# Shaping a minibinder against an AcrR family regulator

Our target is an AcrR family transcriptional regulator from Actinomycetes, or possibly one domain of it. The site is a largely helical surface where aromatic and aliphatic side chains lie among several arginines.

Here is the target: MSRRHGEELESAILQAAWDELVEVGYAKLTMESVAVRAGTSKPVIYRRWPGRAELVLAAWRRRVPREGDLPDTGNLRADLLTLLERTLHRFDDTPRDVLAGLMTETFRDPEVFALLLKQIAAATHRPSIETIVGRAVERGEIRPVELTARAARLPLDLIRVEAAFYHREITEKTITEIVDDVFLPLLRGLAR

And here is our starting binder, a three-helix design of 63 residues: SEMTKKEVKKNAIEQLKKALEENDGDETFKEFLEELLELIEKTPPDDVEKAAADFIINFMKTD

Predicted complex (target, then binder):
Amino acid sequence: MSRRHGEELESAILQAAWDELVEVGYAKLTMESVAVRAGTSKPVIYRRWPGRAELVLAAWRRRVPREGDLPDTGNLRADLLTLLERTLHRFDDTPRDVLAGLMTETFRDPEVFALLLKQIAAATHRPSIETIVGRAVERGEIRPVELTARAARLPLDLIRVEAAFYHREITEKTITEIVDDVFLPLLRGLAR
Amino acid sequence: SEMTKKEVKKNAIEQLKKALEENDGDETFKEFLEELLELIEKTPPDDVEKAAADFIINFMKTD
């Protein structure tokens, strides 16, 4: 019971931090303004997050889904499509310029940027594609496949390139082409 | 009080190089750092913040 109250309070504080960030931006966000919005006190927040950067980056990390989000329908193509579609839409409820503004503020403070990098280090290495393909092999949908790290991350890397360097808008057609015309043929060629 | 775009680029590069030196062989994180460093180095200062932000946001989505 007390553990659940702590989770509810923590979740409320992180939601308030994110809402405050969206409304006023990182530069104007304060521990006091978050406490007011969350209906709590600054000491309660400081007990869990030593500073504003830790609080906001924790709020951001909470919005990046982890382990329990992997699709598992029993169909390889459907699971791959669902994974990539969820990846595409993960932050649809948050304006991208708010996310970019947050990143801009982290770059302008080397200590905060170092903290961002540590948060990313703690979150890296999630074999989502390998898990989905492994399940398909286990149920006999495809024959055993040996995936290098490069091959396994190819669908997600193609999305990154489209989003980051060439075109910020990725369509359902793009996702379908990546799965049907690139990755599934690759898996069939690698299968033994 | 406010850093120039050139200073922002320089500081980001310095922090990425430091993180690479401190990395103890985690290949996924190492590749992230190398790719972001390469991106920032190739990007004019006026565009670094947007390009780096897009890279990081998309990485966090796919990881």

Every structure and every change in binding here is a computational prediction, with no experimental observation behind it. Each candidate makes one or two swaps in the current lead, the best design so far, and is compared with it. Swaps always refer to binder residues.

## A19V + F29V

With A19V + F29V, predicted binding is essentially unchanged, so we keep the starting design. In binder helix 1, V19 settles against target L117, which alanine only grazes. In helix 2, V29 keeps the phenylalanine's contacts with target I120 and A121 and adds A123. Both positions stay hydrophobic, which may explain the tolerance.

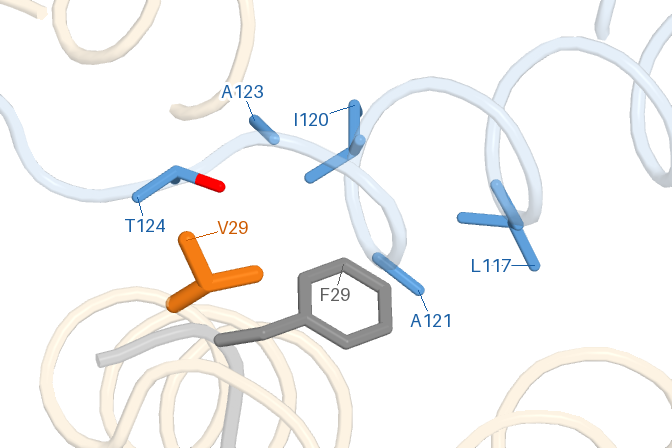
F29V beside target L117, I120, A121 and A123, with the old side chain gray, the new one orange and target residues blue. Each close-up shows one of several predicted models, with close polar atoms joined by dashes; only those that persist from model to model count as bonds in the text.

## D26N

D26N comes out ahead in the prediction and becomes the current lead. In the loop before binder helix 2, aspartate scarcely reaches target T124. Asparagine nestles against both T124 and H125 and hydrogen-bonds to them. Its amide is about the same size but uncharged, and can donate hydrogen bonds as well as accept them, which plausibly suits this polar spot.

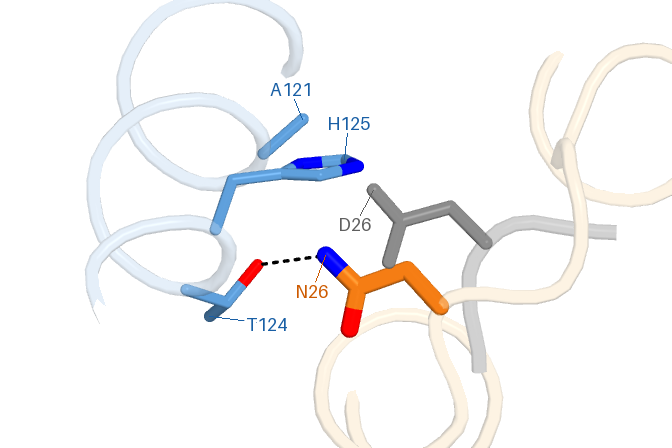
D26N with target A121, T124 and H125.

## A12D + N58T

A12D + N58T is a far poorer predicted binder, and we set it aside. In helix 1, D12 places a charge against target F107 and F113, where alanine simply touches F107. In helix 3, T58 gives up the asparagine's hydrogen bond to target R96 and lies against R160, A163 and A164. A carboxylate among aromatic rings is probably costly, but either swap could be responsible.

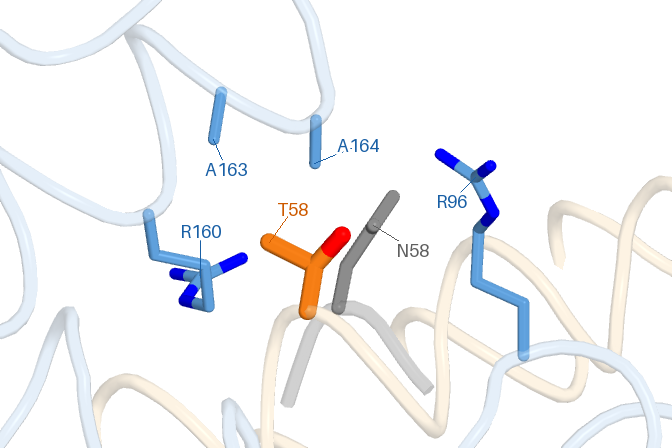
N58T with target R96, R160, A163 and A164.

## N26F + F59L

Predicted affinity falls sharply with N26F + F59L, so neither swap is kept. F26 still touches target H125, but its ring cannot make the hydrogen bonds to T124 and H125. In helix 3, the smaller L59 only brushes target I120 and R160, whereas phenylalanine rests against both and against T124. We lose polar and nonpolar contacts together and cannot separate their costs.

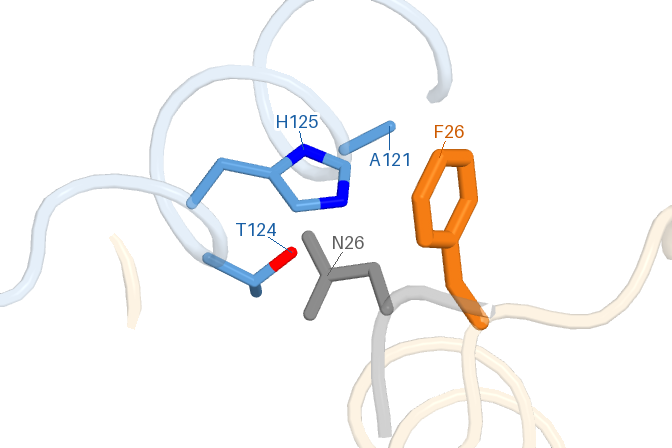
N26F with target A121, T124 and H125.

## A12L + D63Q

With A12L + D63Q, predicted binding is improved, and both swaps join N26 in the current lead. Leucine extends position 12 from target F107 to F113 as well. Aspartate reaches the same rings, but leucine brings a hydrophobic surface that should suit them better. At the binder's C-terminus, Q63 lies against target T124, replacing a backbone hydrogen bond to R90. The credit belongs to the pair, since neither is tested alone.

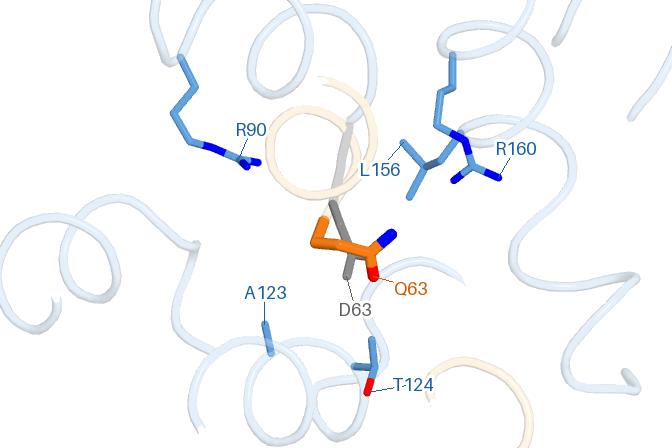
D63Q with target R90, T124 and their neighbors.

## F32M + I57E

F32M + I57E comes out behind in the prediction and is dropped. In helix 2, M32 preserves the contact with target I120. In helix 3, isoleucine spans target R96, L99, A100 and M103, while glutamate retains only L99. Binder D54 and N58 also lose their polar links to R96. Putting charge into this mostly hydrophobic patch is the likelier cause, though the methionine may contribute.

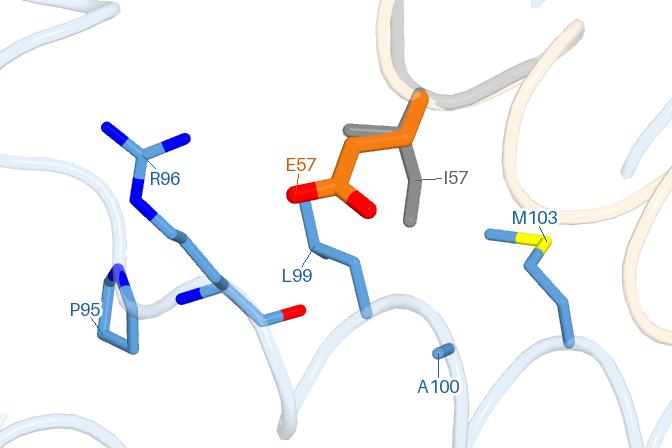
I57E with target R96, L99, A100 and M103.

## V8T

V8T leaves predicted binding about where it was, and the current lead stands. This helix 1 position shifts from target R108 to F107, while binder M3 and K5 draw away from R108. Threonine has nearly the shape of valine, and this edge of the interface seems to accept its hydroxyl.

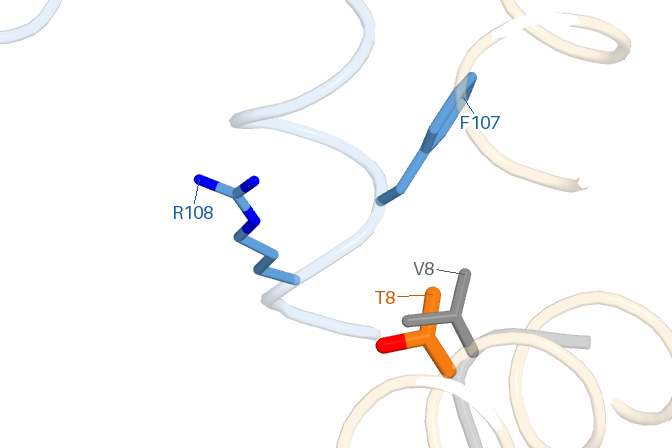
V8T with target F107 and R108.

## M3L

M3L makes no appreciable difference to predicted affinity and is not retained. In the binder's N-terminal loop, leucine leans on target R108 as methionine does, but the backbone hydrogen bond to that arginine disappears. That bond apparently adds little.

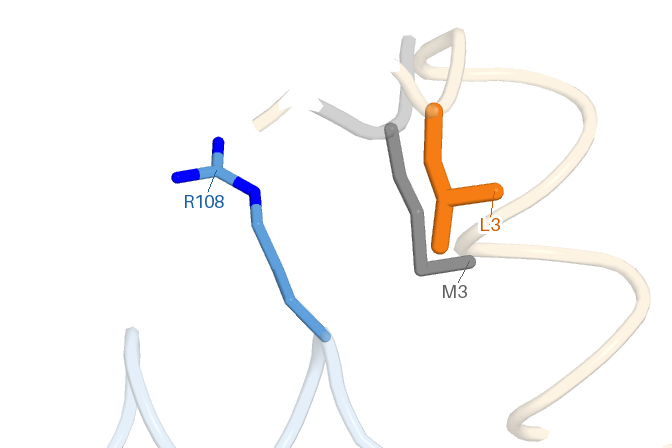
M3L with target R108.

## K61S

Predicted affinity rises with K61S, giving us a new current lead. Near the end of helix 3, lysine touches target F91 but holds its positive charge close to R96. Serine keeps the F91 contact, removes that charge and hydrogen-bonds to target T94. Nearby, binder I56 and I57 pick up target L116 and W60, respectively. Less repulsion and a snugger fit probably both contribute.

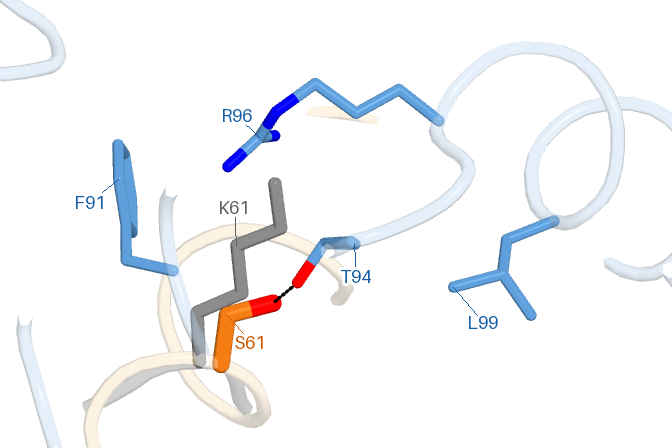
K61S with target F91, T94, R96 and L99.

## L16K + A19E

L16K + A19E is expected to hurt binding, so we leave it behind. In helix 1, leucine sits against target F113 and L117, with A19 at the fringe of L117. Neither charged replacement holds a lasting contact with the target. Position 16 has more to lose, which makes it the main suspect.

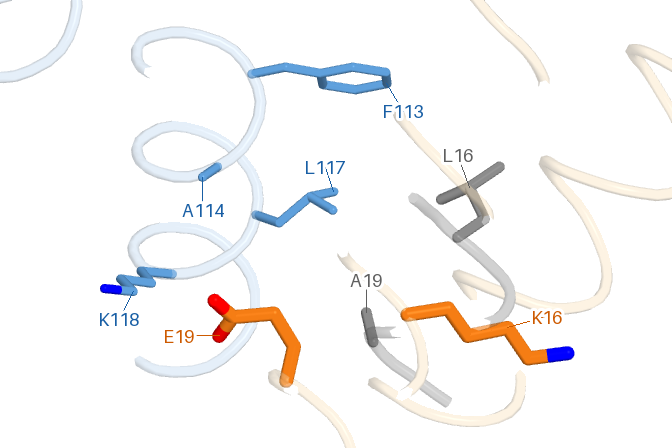
L16K + A19E with target F113, A114, L117 and K118.

## V8F + E31Q

For V8F + E31Q, predicted binding is roughly unchanged, and the current lead stays. F8 moves from target R108 to F107, while binder L12 loses its contact with that ring, so one contact may just replace another. In helix 2, the neutral Q31 gives up the salt bridge to target R153 and only skims the surface, without an evident net cost.

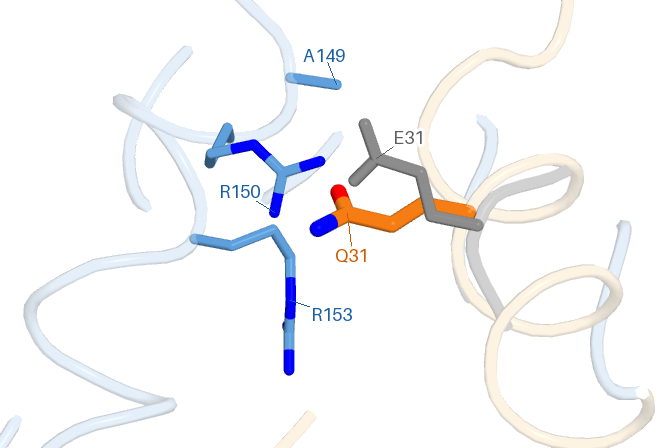
E31Q with target A149, R150 and R153.

## A53L

A53L is a poorer predicted binder and is not carried forward. In helix 3, alanine fits against target M103 and F107. Leucine touches A100 and M103 instead, and binder I57 loses its own contact with M103. The space here seems sized for a small residue, so extra hydrophobic bulk may unsettle the neighbors.

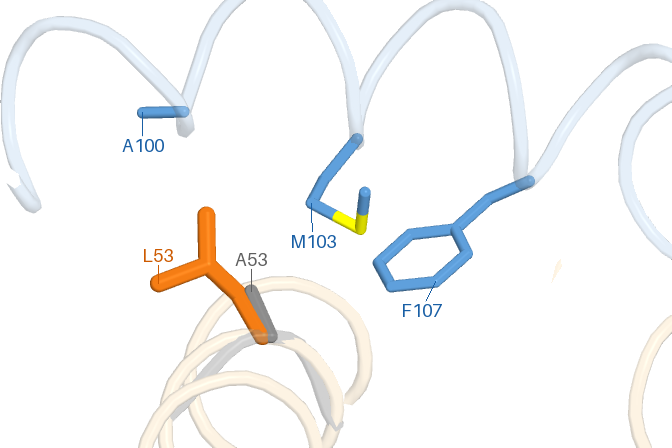
A53L with target A100, M103 and F107.

## E49I

E49I comes out level in the prediction, so we keep glutamate. This helix 3 residue touches target F107 and forms a salt bridge with R108. Isoleucine keeps F107 and exchanges the bridge for a contact with T104. The two ways of meeting this surface appear comparable.

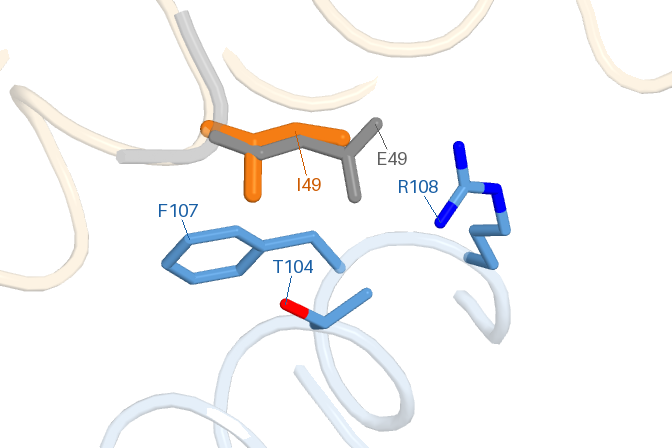
E49I with target T104, F107 and R108.

## N26Q + E27Y

With N26Q + E27Y, predicted affinity holds steady, and neither swap is adopted. Q26 keeps the hydrogen bond to target T124 and touches H125, but loses the bond the current lead makes to the backbone of A121. In helix 2, glutamate hardly reaches target A149, while Y27 lies along A149 and R150 and hydrogen-bonds to the latter. A gain may offset a loss, or both may be minor.

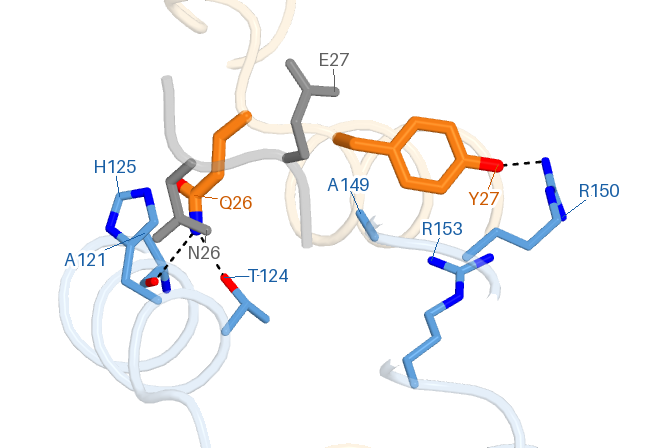
N26Q + E27Y with target A121, T124, H125, A149, R150 and R153.

## E31S

E31S is expected neither to help nor to hurt, and the current lead remains. Serine replaces the glutamate's salt bridge and side-chain packing at target R153 with a hydrogen bond. Together with the earlier glutamine, this suggests that position 31 does not need a negative charge.

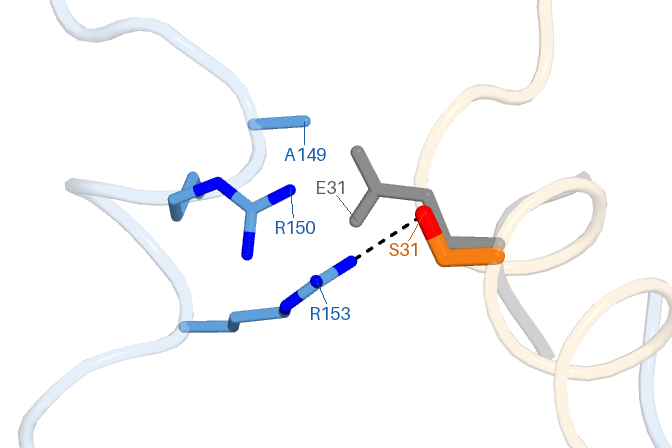
E31S with target A149, R150 and R153.

## A19G

Predicted binding is about the same with A19G, and alanine stays. Glycine removes only a glancing contact with target L117. Since valine was also tolerated, in a paired swap, position 19 seems to contribute little.

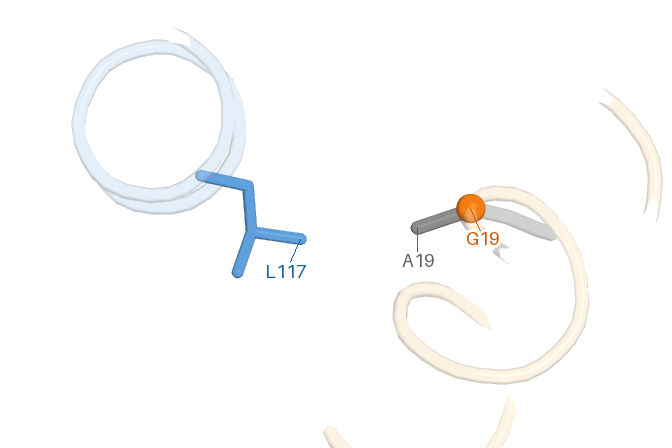
A19G with target L117.

## L12M + L16S

With L12M + L16S, predicted binding is reduced, and we discard the pair. M12 still reaches target F107 and F113, but the short, polar S16 only skirts F113 and L117. Both candidates that replace L16 fall behind, which points to a need for hydrophobic bulk there, although each includes a second swap.

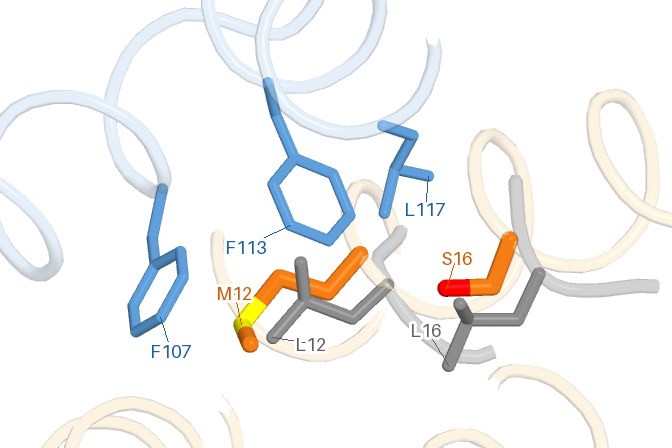
L12M + L16S with target F107, F113 and L117.

## S61R

S61R comes out behind in the prediction, so serine stays. Arginine touches target F91 but loses the hydrogen bond to T94 and brings positive charge back beside R96. The contacts of binder I56 and I57 with target L116 and W60 disappear too. This mirrors the original lysine, suggesting that long, positive side chains fit poorly here.

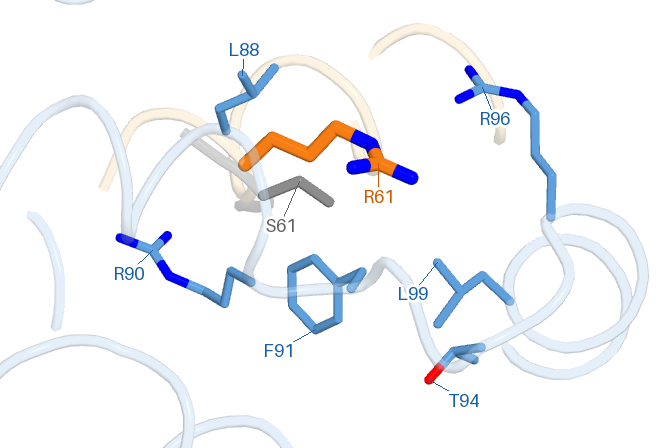
S61R with target F91, T94, R96 and their neighbors.

## The resulting design

The best design overall carries A12L + D26N + K61S + D63Q. It is a far better predicted binder than the start, and its interface is modelled with confidence.

Its sequence is: SEMTKKEVKKNLIEQLKKALEENDGNETFKEFLEELLELIEKTPPDDVEKAAADFIINFMSTQ

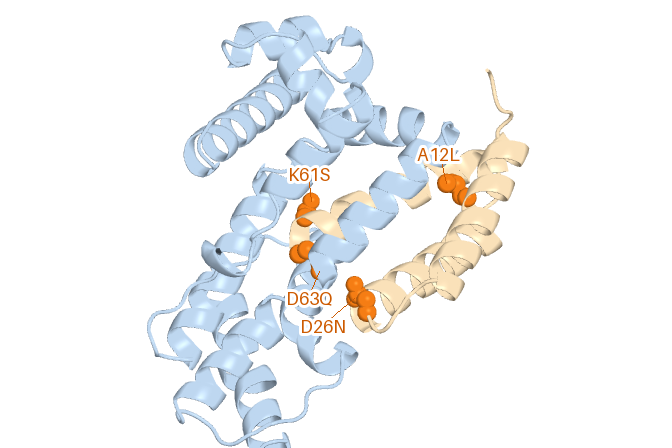
The whole final complex, with the target pale blue, the binder pale orange and the side chains that differ from the start as orange spheres.

## What this target wants

The predictions favor a hydrophobic core of contacts. Binder L12 and L16 cover target F107, F113 and L117, binder I57 meets target W60, L99 and M103, and binder F59 meets target I120 and T124. Candidates that put charge at 12, 16 or 57, or shrink 16 or 59, come out behind, though all of that evidence comes from paired swaps. Position 53 prefers a small alanine to leucine.

Around that core, the predictions favor neutral hydrogen-bonding groups: an amide at binder position 26 for target T124, and a small serine at 61 for target T94. Those two positions give the clearest gains from single swaps. Binder positions 3, 8, 19, 31 and 49 are more forgiving, and the salt bridges from 31 and 49 appear replaceable.

What the predictions discourage is charge on the hydrophobic patches, extra bulk against target M103, and a long, positive side chain at binder position 61 beside target R96.